# Tuning a nanobody against a bacterial monooxygenase

A surface that mixes nonpolar side chains with charges of both signs poses a chemical problem: a binder has to cover the greasy parts without leaving charged groups cut off from water and unpaired. The site here, a largely helical patch beside a strand on a putative antibiotic biosynthesis monooxygenase from bacteria, was such a surface.

Target sequence: MPDDSEPMSGYNGGYVDTKILVTLNMIVRPERRSDLLGAMRGILEPSRVERGCLSYRLYQEVQDENAFVLLEEWKTQKDLESHIRTDNQRQLLAIMDLLSEQYEVKFNTVSHTSGMELIENVLKRVGPR

Starting nanobody: QVQLVESGGGLVQPGGSLRLSCAASGFEIKDNVMTWVRQAPGKGPEWIAVILIKGIIFRTDSTKGRFTISRDNAKNTLYLQMTSLKPEDTALYYCAKGNIYNGKLRIEYRGPGTQVTVSS

Predicted complex (target, then binder):
């Protein structure tokens, strides 16, 4: 850990040009589920090739076939804002609005990403039995 | 029976204002995606503004924020407030109800339209 006697070079870089993680959770009307799936085919690939799109994937919940999450990753805030102005985003908003009983979108600025080392480090610790 | 009837068009001088109305019957505007579209002579249709079920609004950039869509759910009526009108705004304006067809948002029903003519 850095101590408070020495500021780290580039310490504020964690938020500059940082990845944005977007989660869009949807509960679709059961009778409109196939319409959602058909509509999303036309949106997924064009979005994936946009500038700064690192990932754009639709997932369905195993325990509720009407529950979906669209998981997006954008390289920068500016790339996300450009995406938001596109016809694809307008289509997505209209699809969500027309087909979903409820939905929630969250925009998350990613300050740090860890991999398997987090799990490995936790498992190395010996605790009371 | 679904029906959309537009009104409020007419002849107006540049810089003027108009408010277009679209009376709907046979369905509830509050439960649908609604849009205004215009078609100028010799041109294809151009969407102007969309209002979503939850009230989110999109507007085409070409009007530079001069046109505003709104609705009165109790009267089942859609509106387009037009300001700072220019000759290039001359067109037939119609309202439309949208739905998803073949994976895209498309016009399901439209009205006959109301003519807007901007001329000095």

All structures and binding outcomes below were predicted, with no measurements behind them. Numbering is sequential along each chain and follows no antibody scheme.

At the start, the binder's Val33 in CDR1, Ile53 in CDR2 and Ile100 in CDR3 gathered around target Leu98. Binder Leu52 and Phe58 lay against target Leu93, while binder Ile53 and Lys54 made backbone hydrogen bonds to target Asp97. At each step, a script mutated the incumbent, the best design so far.

## The charged residues of the site

Step 1 introduced K54R/N99D, and predicted binding was improved. Binder Arg54 kept the lysine's contacts, adding a salt bridge to target Asp97 and hydrogen bonds to the target backbone at Asp97, Ser100 and Glu101, as suits a guanidinium group with several donors. Binder Asp99 turned a hydrogen bond with target Arg32 into a salt bridge. Either mutation could have helped, and both were carried forward.

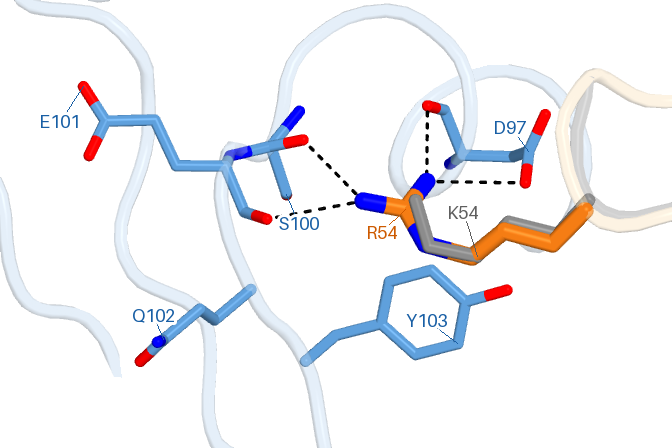
K54R beside target Asp97, Ser100, Glu101 and Tyr103, with the old side chain gray, the new one orange and target residues blue. Throughout, dashed lines are the polar contacts of just the one model drawn; a bond that most other predictions lack is treated as absent in the text.

Step 2, R54E/F58W, was predicted to destabilize the complex greatly. Binder Glu54 lost the arginine's polar network and was plausibly repelled by target Asp97. Binder Trp58 still met target Arg90 but no longer Leu93. The pose shifted, and the binder's Leu52 and Ile53 lost their packing against target Ala94 and Leu98, respectively.

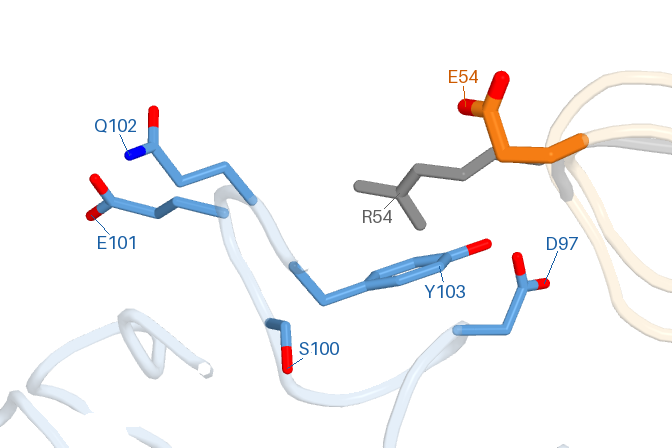
R54E near target Asp97, Glu101 and Tyr103.

## The nonpolar patch and the neighboring strand

In step 3, I100E/G103N was far inferior by the score. Binder Ile100 had nestled against target Ile95, Leu98 and Leu99, whereas Gly103 had only grazed the target. The variant could not be placed reliably, leaving its contacts unknown. Putting a carboxylate among nonpolar side chains was a likely cost, though the asparagine may also have contributed.

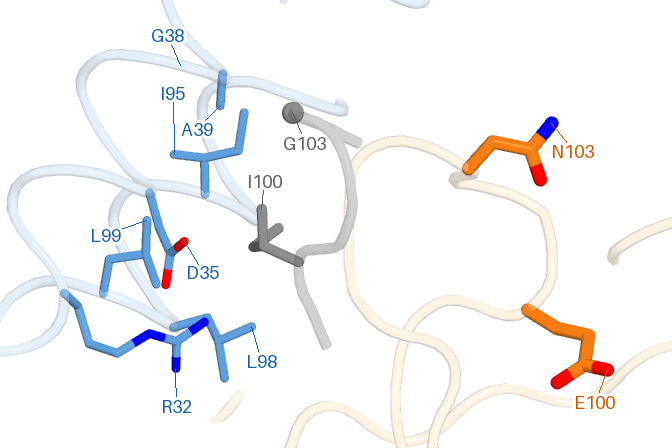
I100E/G103N laid onto the incumbent's pose, near target Asp35, Gly38, Ile95 and Leu99.

Step 4 tried R54K/F58L, with a strongly negative predicted effect. No dependable pose emerged. The binder had given up both the arginine that bonded to the target backbone and the ring that covered target Arg90 and Leu93. Since the starting binder had docked with Lys54, suspicion fell on the smaller Leu58 or on the combination.

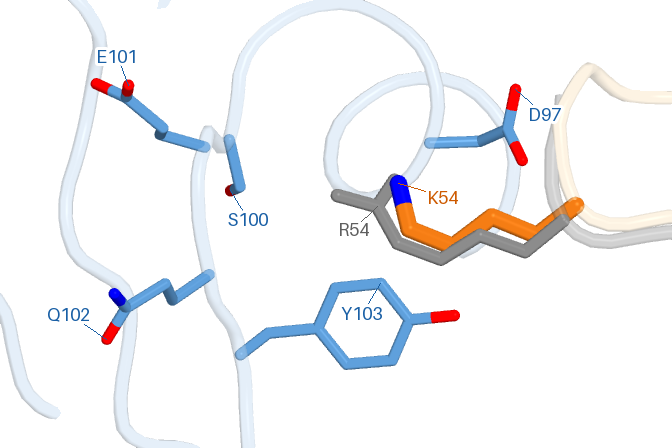
R54K with target Asp97, Ser100 and Glu101.

With I100N/K104S in step 5, predicted binding was sharply reduced. The binding geometry again became uncertain. Binder Lys104 had merely brushed target Gln91, so removing Ile100 from the nonpolar patch seemed the likelier cause. Together with the glutamate variant, this suggested that even neutral polarity fitted poorly there.

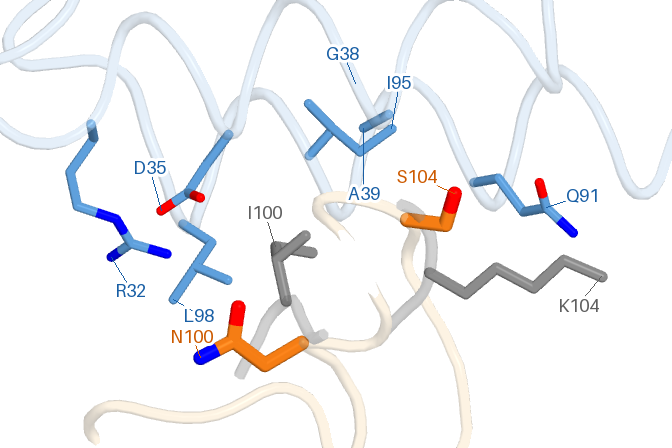
I100N/K104S near target Gln91, Ile95 and Leu98.

The step 6 pair, I53D/R54Y, was expected to reduce affinity greatly. It yielded no trustworthy complex to inspect. In the old pose, aspartate would have replaced the binder's hydrocarbon contact with target Leu98 and brought a like charge toward target Asp97. Tyrosine, with a single hydroxyl, could hardly have reproduced the arginine's hydrogen bonds.

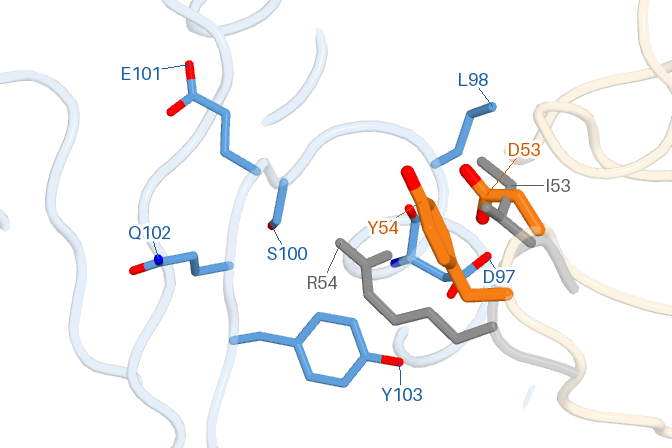
I53D/R54Y laid onto the incumbent's pose, beside target Asp97, Leu98 and Tyr103.

Step 7 made L52V/I100L, which was inferior by the score. The shorter binder Val52 retained target Ala94 and Asp97 but lost Leu93. Binder Leu100 kept target Ile95 and Leu99 while trading Leu98 for Asp35 and Ala39. Added packing between binder Arg54 and target Asp97 did not compensate. Both mutations preserved nonpolar character, so shape apparently mattered too.

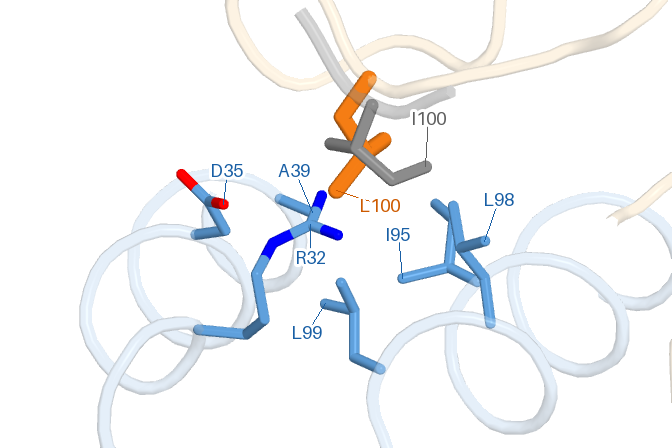
I100L among target Asp35, Ala39, Ile95, Leu98 and Leu99.

## Around target Asp97 and Leu98

For V33T/R54M, in step 8, the predicted effect was strongly negative. No pose could be assigned with confidence. Threonine put a hydroxyl where binder Val33 had touched target Leu98, while methionine offered length without the charge or donors that had engaged target Asp97. Either mismatch could have been responsible.

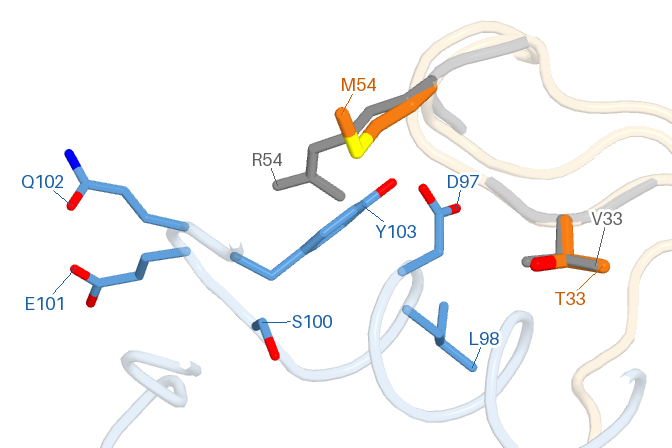
V33T/R54M laid onto the incumbent's pose, with target Asp97, Leu98 and Tyr103.

Step 9 brought R54H/L105N and was predicted to destabilize the complex severely. The variant's placement was unresolved. Binder Leu105 had made only glancing contact with target Ala94 and Leu98, which pointed tentatively to the other mutation: histidine is shorter than arginine and mostly neutral, a poor substitute in its polar network.

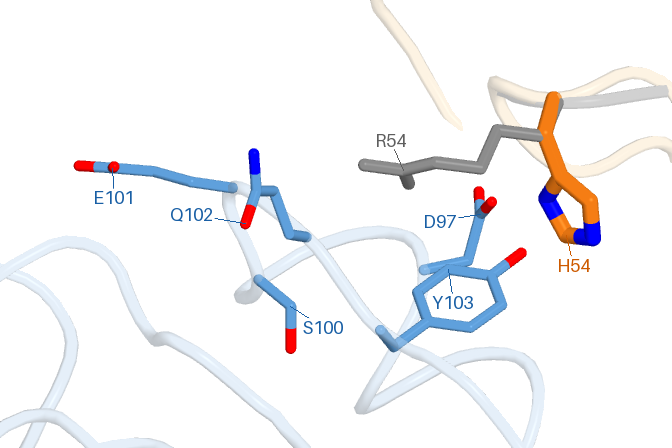
R54H laid onto the incumbent's pose, near target Asp97, Glu101 and Tyr103.

In step 10, I53K/I56V reduced predicted binding. Binder Lys53 gained a hydrogen bond to the backbone of target Asp97, but lost the packing on target Leu98 and approached the like charge of target Arg29. Binder Val56 lost a faint contact with target Tyr103, and binder Arg54 lost its bond to target Glu101. The new hydrogen bond apparently could not cover these costs.

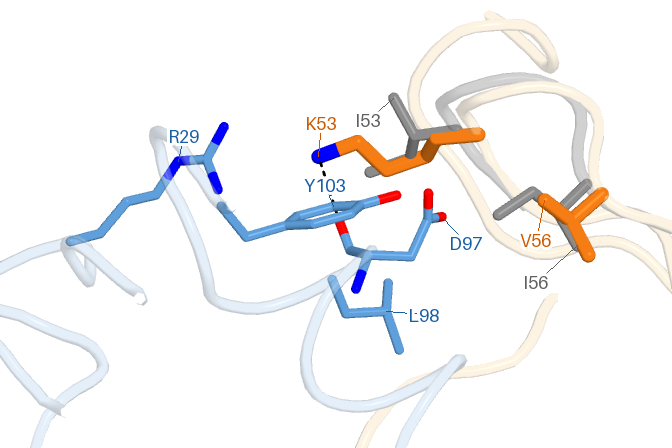
I53K/I56V with target Arg29, Asp97, Leu98 and Tyr103.

Step 11, V33D/L52I, was far inferior to the incumbent by the score. Without a reliable pose, only the old contacts offered clues. Binder Asp33 would have put a charge against target Leu98, and moving the branch point of binder Leu52 might have disturbed its fit against target Leu93 and Ala94.

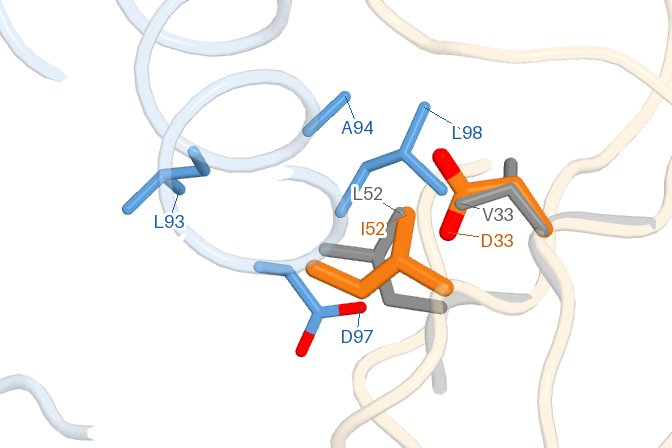
V33D/L52I laid onto the incumbent's pose, beside target Leu93, Ala94 and Leu98.

I53H/I56F followed in step 12 and was expected to reduce affinity substantially. Binder His53 held on to target Asp97 but, like the lysine before it, lost target Leu98. Binder Phe56 only skimmed target Tyr103, as isoleucine had. The lost packing fitted the direction of the result, although the contacts did not explain its size.

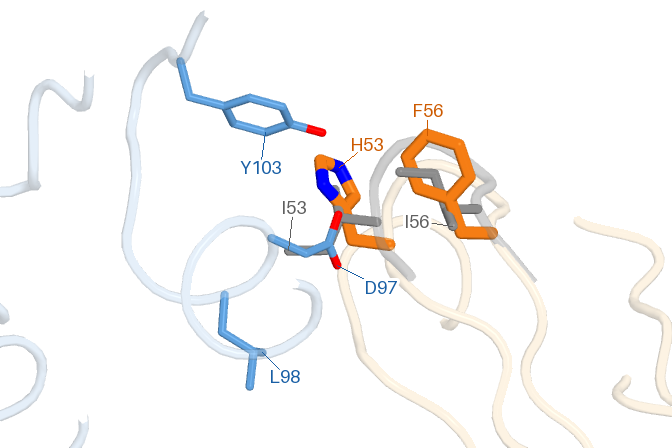
I53H/I56F near target Asp97, Leu98 and Tyr103.

## CDR2 and CDR3 across the helices

Step 13 tested R59D/I100V, and the predicted effect was positive. Binder Val100 stayed against target Ile95 and Leu99 while giving up Leu98, and binder Ile56 gained packing on target Leu93. Binder residue 59 hardly touched target Arg90 before or after, but reversing its charge may have eased repulsion at a distance. The contributions could not be separated, and both mutations entered the incumbent.

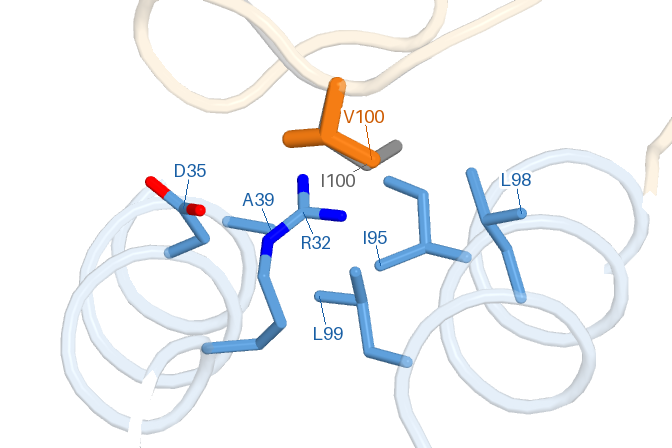
I100V among target Ile95, Leu98 and Leu99.

In step 14, I53A/D99G was predicted to destabilize the complex. Binder Ala53 preserved the backbone hydrogen bond to target Asp97, which needed no large side chain, but lost the packing on target Asp97 and Leu98. Binder Gly99 gave up the salt bridge to target Arg32. Each truncation removed a plausible source of stability.

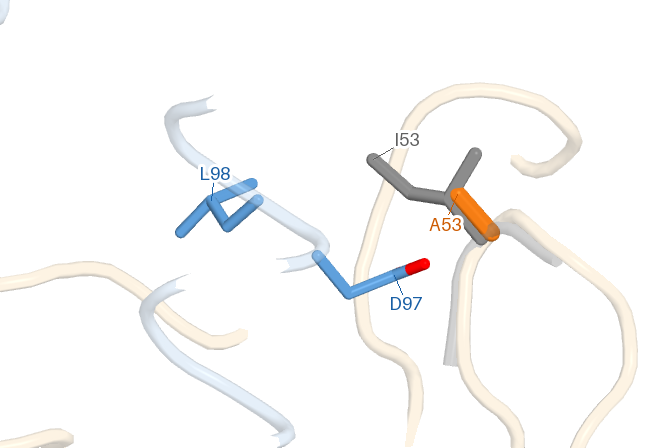
I53A beside target Asp97 and Leu98.

Step 15 introduced G98L/G103F, which was expected to enhance affinity. Binder Phe103 rested on target Asp35 and Gly38, where glycine had made little contact; a helical glycine leaves an open surface that a ring can cover. The binder's new Leu98 scarcely touched the target's Leu98, though it may have influenced loop shape. Binder Asp99 and Leu105 gained packing on target Leu98 and Ile95, respectively, while binder Ile56 left target Leu93. Both mutations were kept.

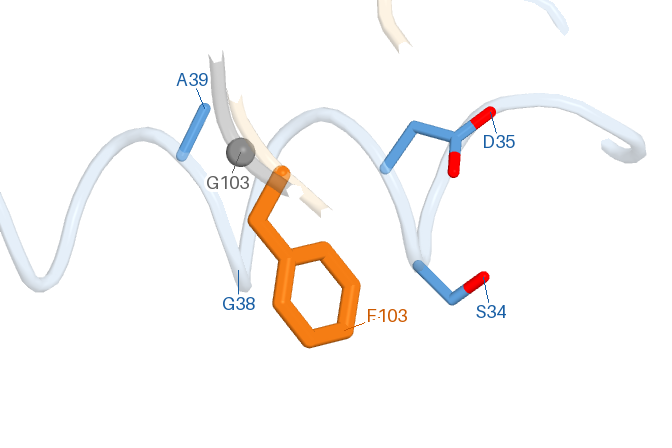
G103F with target Ser34, Asp35, Gly38 and Ala39.

With R54K/D99G in step 16, predicted binding was reduced. Binder Lys54 retained the backbone hydrogen bond to target Asp97 and the packing on target Tyr103, but lost the bond to target Glu101. Binder Gly99 again forfeited the salt bridge with target Arg32, along with packing on target Leu98. Both losses may have counted.

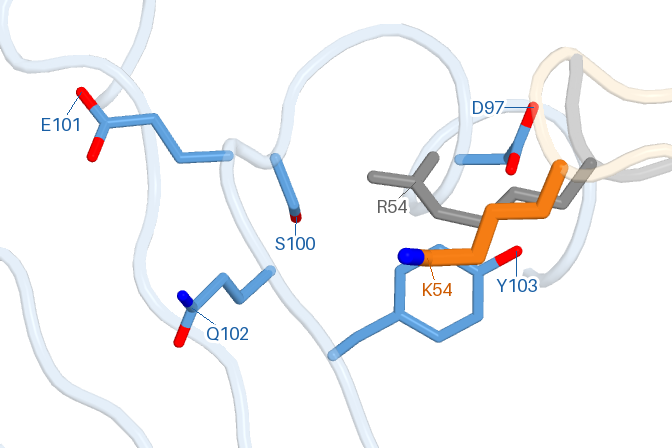
R54K near target Asp97, Glu101 and Tyr103.

Step 17, R54N/F103Y, had a strongly negative predicted effect. The binder adopted a different pose, with its Asn54 against target Gln91 and its Tyr103 just grazing the target's Tyr103. The former contacts of both positions were gone. Losing arginine's reach was a plausible trigger, but the added hydroxyl could not be excluded.

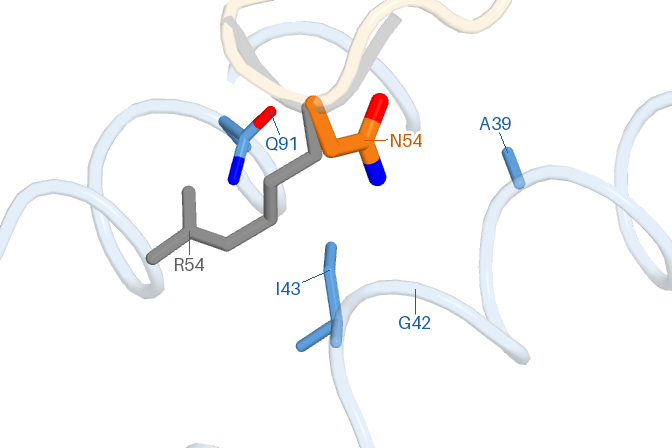
R54N with the old binder laid onto the new pose, near target Ala39, Gly42, Ile43 and Gln91.

## The whole interface

The best design was the incumbent from step 15, carrying K54R/R59D/G98L/N99D/I100V/G103F. It was far superior to the start by the score, and its interface was predicted with confidence.

Final sequence: QVQLVESGGGLVQPGGSLRLSCAASGFEIKDNVMTWVRQAPGKGPEWIAVILIRGIIFDTDSTKGRFTISRDNAKNTLYLQMTSLKPEDTALYYCAKLDVYNFKLRIEYRGPGTQVTVSS

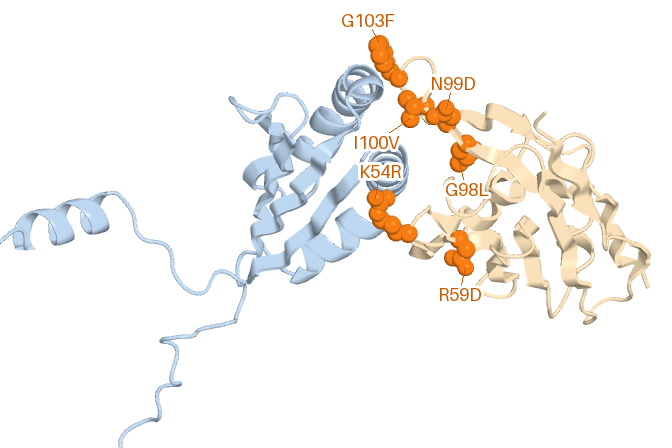
The final complex, with the target pale blue, the binder pale orange and side chains that differ from the start as orange spheres.

Because mutations came in pairs, preferences at single positions remained inferences. The predictions favored a closely fitted nonpolar center: binder Val33 and Ile53 on target Leu98, binder Leu52 and Phe58 on target Leu93, and a β-branched valine or isoleucine at binder position 100 against target Ile95 and Leu99. Binder Phe103 extended this cover to target Asp35 and Gly38, and binder Leu105 added packing on target Ile95.

Around that center, they favored binder Arg54, hydrogen bonded to target Asp97 and the Glu101 backbone, and binder Asp99, paired with target Arg32. They disfavored variants with polar or charged side chains at binder positions 33, 53 or 100, reshaped side chains at 52 or 58, truncations at 53 or 99, or any of the replacements tried for Arg54.